Designing a minibinder against a cyanobacterial response regulator receiver protein

The target was a response regulator receiver protein from Cyanophyceae, possibly one domain of a longer chain. Its site combined a stretch of β-strand with neighboring helices and loops.

Target sequence: MNYQKEKFTLLIANDDEDTRFLVKEALKEVRLAITSEFVENGEQVLDYLYRRGQYLGSSNWHQPDLILLDLNMPRLDGRETLTSIRSDPHLQQIPVVILTTSHRRGDILLCYRLGANSFISKPVTFEGLLEVMKTLCEYWFEIVSLPPDM

Starting binder, 71 residues: SSYYAVALPADYLNREGREVAFMLILSPEELEAMSREERYELFREIALARGLGEEDAEEAGREMLEQYEAQ

Predicted structure:
Amino acid sequence: MNYQKEKFTLLIANDDEDTRFLVKEALKEVRLAITSEFVENGEQVLDYLYRRGQYLGSSNWHQPDLILLDLNMPRLDGRETLTSIRSDPHLQQIPVVILTTSHRRGDILLCYRLGANSFISKPVTFEGLLEVMKTLCEYWFEIVSLPPDM
Amino acid sequence: SSYYAVALPADYLNREGREVAFMLILSPEELEAMSREERYELFREIALARGLGEEDAEEAGREMLEQYEAQ
């Protein structure tokens, strides 16, 4: 347990200002050291990942350890964004977590077929969102990312 | 009140030989509206969608159902 990564980078893509604010507030309550970057659409996700557009030459850039991705966004939606990420060998390993208001079986299965690593029904309360964010960060940053036995 | 999280252990491989890890988080209302068989089938189908073979997906579905029932 002494050999965990000390800092994690989370990229959050959501076009709803209130959702971005609540996620930011929930992350303050998570015990891990998380650097978070917020973008508003799928084009900005790809611009960040490829270090282009407004992210060209950024000195504080870090590749995300996890992407939290909304499905319904302008410009490039979450399904198109996920597909683009999974089609690139340099990006395809990054865990992508879908956060959406849908809980339809068809939407769930489509997201996993496209390569999503998690599907989350968006909580309606801050307490629910906080619980989800803690569970998500614990699983993806502590359990899945544990160092190999040495 | 709590959301239910069901996760696949990271020791399964897809047809391309890569490790598969996934998690599903739904509200209690959404999961409680399903029968036990419907929950199992959803978990098994997610595993298939992520590229597990049929036998591994059946095992994964049972493991995820056990996780849910232990909560």

The binder's second strand paired with the target backbone from N117 to S121, and its second helix lay against the target helix spanning R105 to R113. All structures and binding changes here were computed, and none was measured. Each candidate was made from the best design so far, called the reference, and compared with it. Substitutions always refer to the binder.

1. The first candidate was M23P+R50Q. M23 made backbone hydrogen bonds to target Y112, N117 and F119, while R50 touched Y112 and bonded to the A116 backbone. The predicted loss was large, and no reliable pose emerged. Proline lacks an amide hydrogen and probably broke the strand pairing, though R50Q may have contributed.

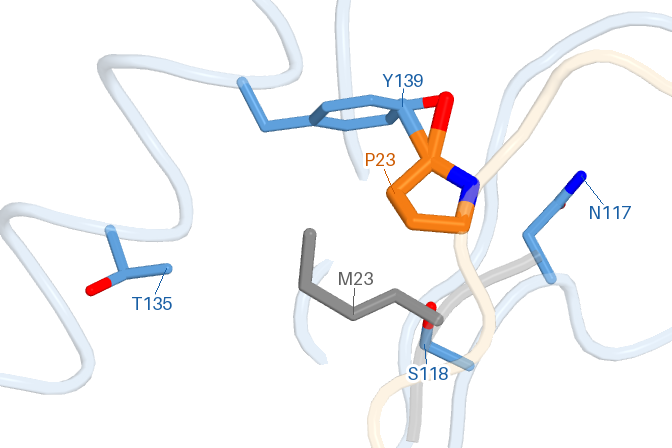
M23P near target N117, S118 and Y139, with the old side chain gray, the new one orange and target residues blue. Throughout, dashed lines are the polar contacts of just the one model drawn; the text follows the consensus of the predictions, so the two can differ.

2. L26Q+E45Y replaced a strand leucine resting on target I108 and a helix glutamate that formed a salt bridge with target R105. This candidate ranked far worse and could not be placed with confidence. Losing a hydrophobic contact, a charge pair or both could explain it.

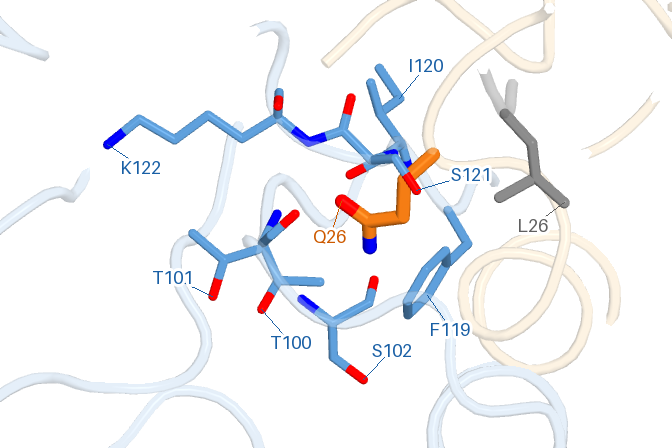
L26Q, overlaid on the reference pose, near target F119, I120 and S121.

3. E45R+I46W changed the same glutamate and its neighbor, which lay against target I108 and Y112. It scored far below the reference, with no dependable complex. Arginine would be expected to repel target R105, and tryptophan may have crowded the helices.

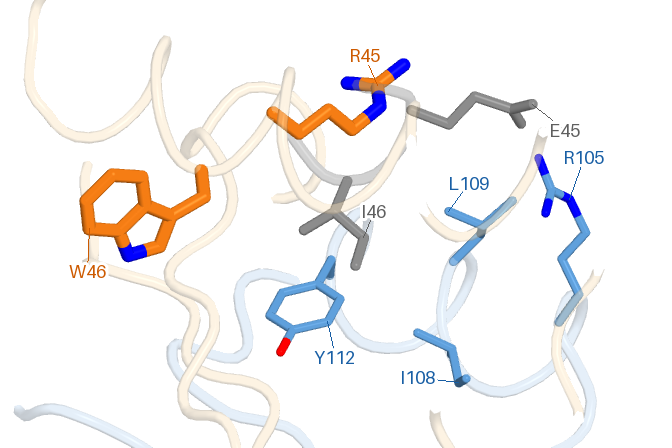
E45R+I46W, overlaid on the reference pose, with target R105, I108, L109 and Y112.

4. In E30L+A49W, the first-helix glutamate had hydrogen-bonded to target H103 and S121, and the second-helix alanine had touched target Y112 and R113. By the model, this candidate was much less likely to bind, and its position was uncertain. Leucine's side chain cannot make those bonds, and tryptophan was perhaps too bulky.

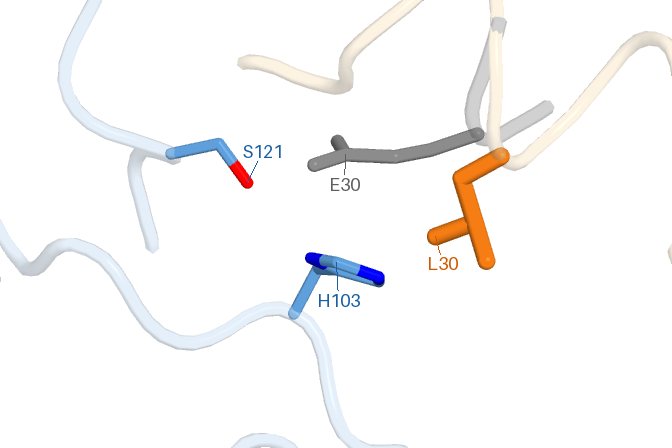
E30L, overlaid on the reference pose, beside target H103 and S121.

5. E30I+E45W made hydrophobic the two glutamates facing target H103 and R105. It ranked worse. I30 still touched target H103 and S121, and W45 met I108, L109 and Y112, but the binder shifted and lost contacts with target E131 and Y139. The polar interactions may have helped set its position.

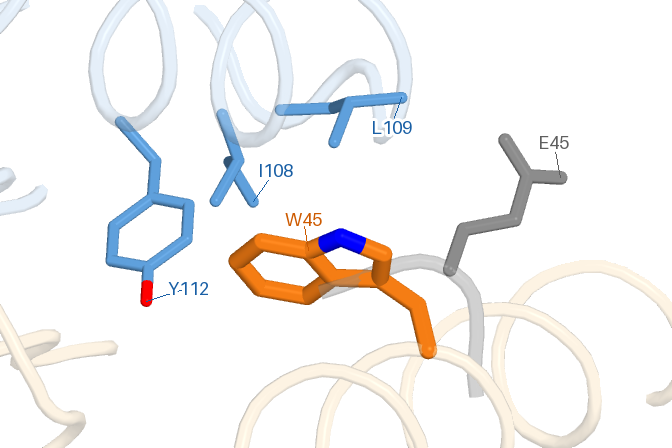
E45W with target I108, L109 and Y112, the reference binder overlaid on the candidate's pose.

6. F22G+A49G removed a loop ring lying on target Y112 and N117, along with the methyl group beside Y112 and R113. The candidate was predicted to bind more weakly. Both glycines only grazed the target, so poorer packing and a more flexible backbone were plausible causes.

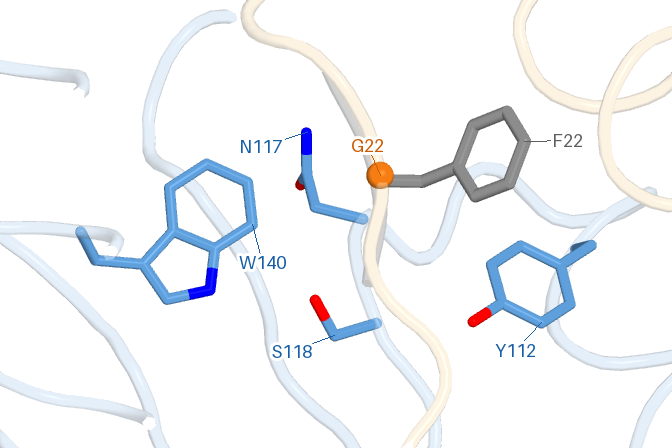
F22G near target Y112, N117, S118 and W140.

7. M23V+A49Y altered the strand methionine, whose side chain reached target Y139, and the alanine facing target Y112. A large predicted loss followed, without a trustworthy pose. Valine usually suits strands, so I suspected lost methionine packing or an oversized ring at position 49.

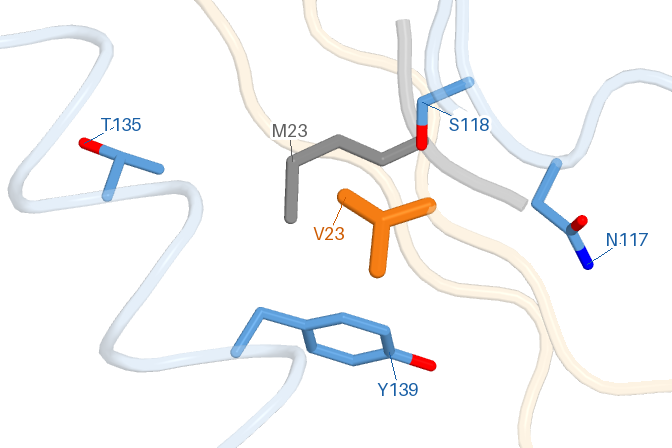
M23V near target N117, S118, T135 and Y139.

8. R18E+I25D changed a loop arginine that brushed target Q92 and a strand isoleucine that paired with target F119 and S121 while contacting I120, V132 and T135. It ranked far worse, and the model found no convincing placement. Putting a carboxylate into that largely hydrophobic patch was the likelier problem.

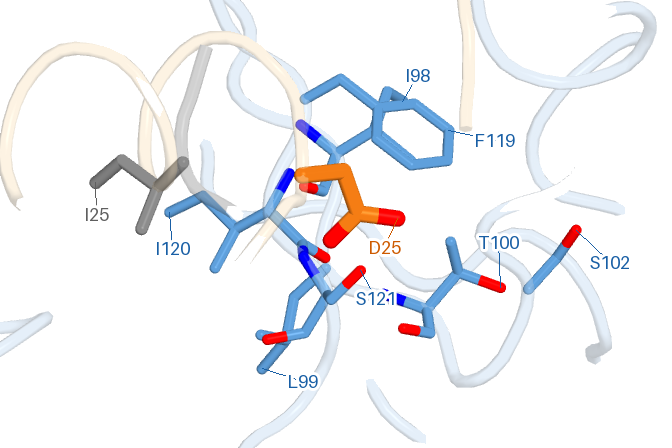
I25D, overlaid on the reference pose, near target F119, I120 and S121.

9. Y3F+G53S involved two loop residues: Y3 touched target P123, G128 and V132 and made a backbone hydrogen bond to E131, whereas G53 had no persistent contact. The result was a predicted gain, and this candidate became the reference. F3 settled against target E131, V132 and T135. Dropping the hydroxyl may have seated the ring better, although G53S was not tested separately.

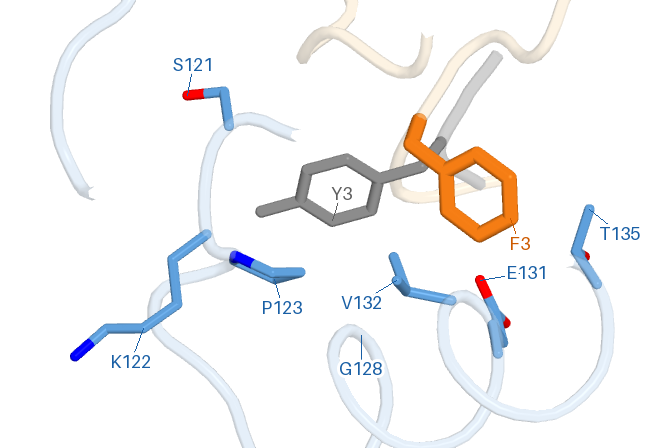
Y3F with target P123, G128, E131, V132 and T135.

10. In S27P+E30A, the loop serine had no lasting partner, and the glutamate by now only rested against target H103. The candidate scored above the reference, and both substitutions were carried forward. P27 met target H103 and S121, A30 retained contact with H103, and binder L26 also reached it. Proline may have stiffened the end of the strand while adding packing.

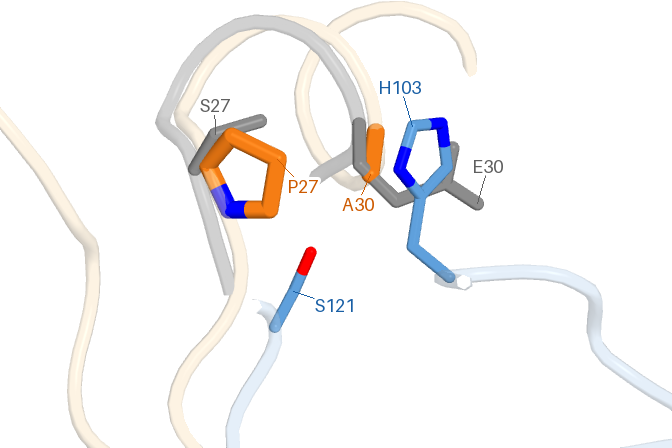
S27P+E30A beside target H103 and S121.

11. S2Y+L42W enlarged a serine hydrogen-bonded to target E131 and a helix leucine against target R105 and L109. Binding was predicted to be much weaker. W42 added target I108, but Y2 lost the hydrogen bond, and binder contacts with target Y139 and H103 were lost elsewhere. The extra bulk perhaps disturbed the overall fit.

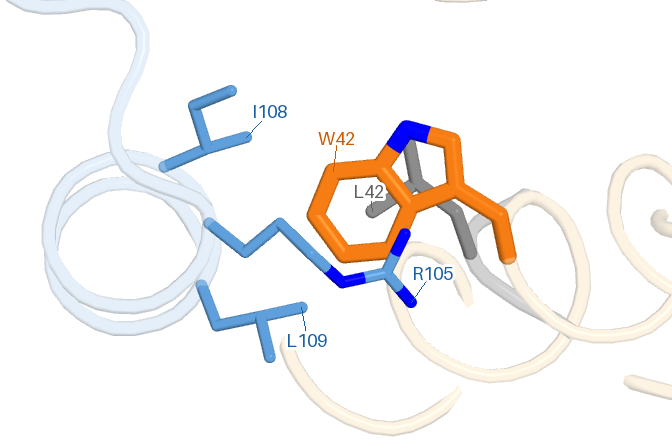
L42W with target R105, I108 and L109.

12. L26V+E38A shortened the leucine contacting target H103, I108 and F119, and a helix glutamate just within reach of target R105. It ranked worse. V26 only skimmed the surface and A38 had no regular partner, suggesting that leucine's reach, and possibly the charge near R105, had been useful.

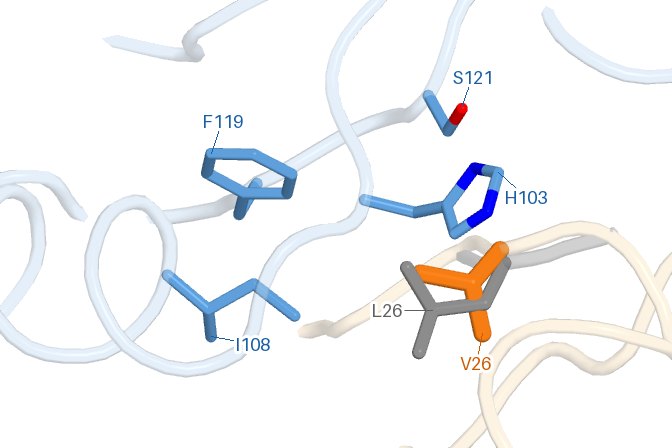
L26V with target H103, I108, F119 and S121.

13. F3L+A49L replaced the ring on target E131 and V132 and the alanine on target Y112 and R113. It scored about level with the reference, which was retained. L3 moved to target P123 and G128, and L49 added L109. Position 49 apparently tolerated leucine, though opposing effects could have cancelled.

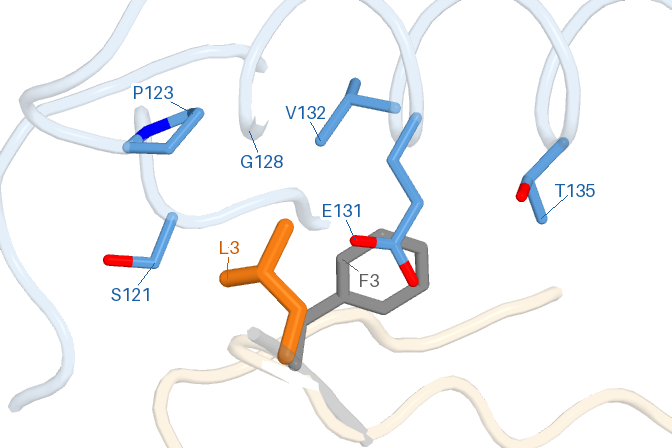
F3L near target P123, G128, E131 and V132.

14. F3A+A49K revisited those positions, trimming the ring and placing a positive charge near target R113. The predicted loss was large. The binder adopted another pose, with A3 disengaged and K49 against target R86 and L114. Lost anchoring and charge repulsion were both plausible causes.

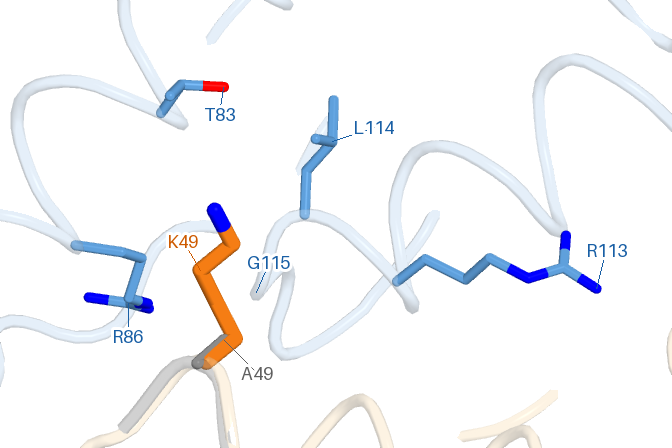
A49K with target R86, R113 and L114, the reference binder overlaid on the candidate's pose.

15. I25G+L42I removed the strand side chain touching target I120 and V132 and reshaped the leucine on target R105 and L109. This candidate scored far below the reference and had no well-defined pose. Glycine probably left a cavity and loosened the strand, though L42I may also have mattered.

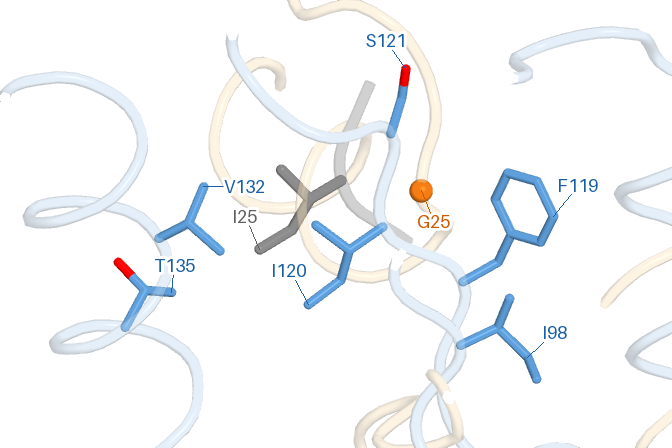
I25G, overlaid on the reference pose, near target I120, V132 and T135.

16. L8E+A49D put acids at a loop position whose backbone bonded to target Y139 and at the alanine beside target Y112 and R113. It ranked far worse. D49 did form a salt bridge with R113, but E8 scarcely reached Y139, and binder S2 and F22 lost their contacts. The new charge pair presumably could not offset these losses and aspartate's poor fit to a helix.

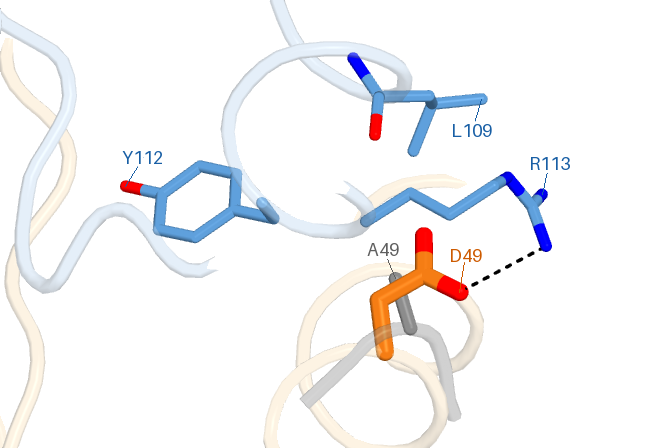
A49D with target L109, Y112 and R113.

17. A10P+A21R changed two loop alanines, the first without a steady partner and the second against target W140 and V144. The candidate was predicted to bind more tightly and became the reference. R21 kept the same partners, P10 gained none, and binder L8 lost its hydrogen bond to target Y139. The contacts did not explain the gain; a stiffer loop was one possibility.

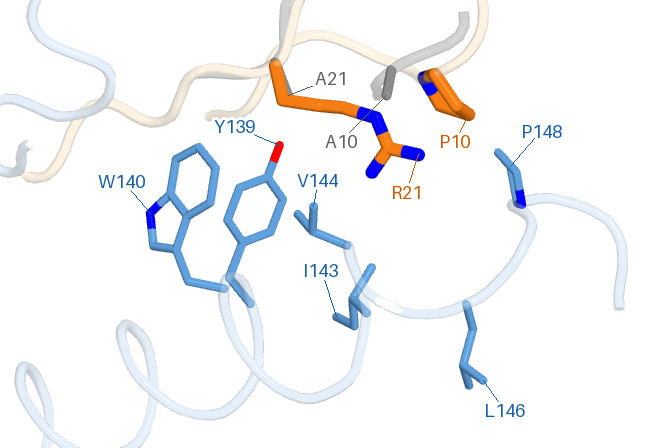
A10P+A21R with target Y139, W140, I143 and V144.

The best design carried Y3F+A10P+A21R+S27P+E30A+G53S. It ranked far better than the start, with a confidently predicted interface.

Final sequence: SSFYAVALPPDYLNREGREVRFMLILPPEALEAMSREERYELFREIALARGLSEEDAEEAGREMLEQYEAQ

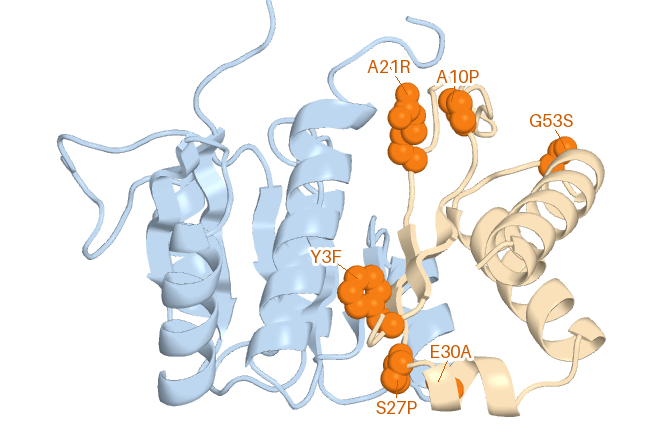
The final complex, with the target pale blue, the binder pale orange and side chains that differ from the start as orange spheres.

The predictions favored a binder strand paired with target N117 to S121 and carrying substantial hydrophobic side chains: M23 toward Y139, I25 toward I120, and L26 toward H103, I108 and F119. Beside it, binder F22, I46 and A49 covered target Y112, while L42 and the acidic E45 met target R105. At the edges, the model preferred binder F3 on target V132, P27 and A30 on H103, and R21 on W140 and V144, although substitutions came in pairs and none earned credit alone. The predictions argued against proline, glycine or polar replacements in the strand, giving up the salt bridge to target R105, and large aromatics on the contact face of the second helix. Binder position 49 fared best as alanine or leucine, and poorly in candidates with glycine, a ring or either charge.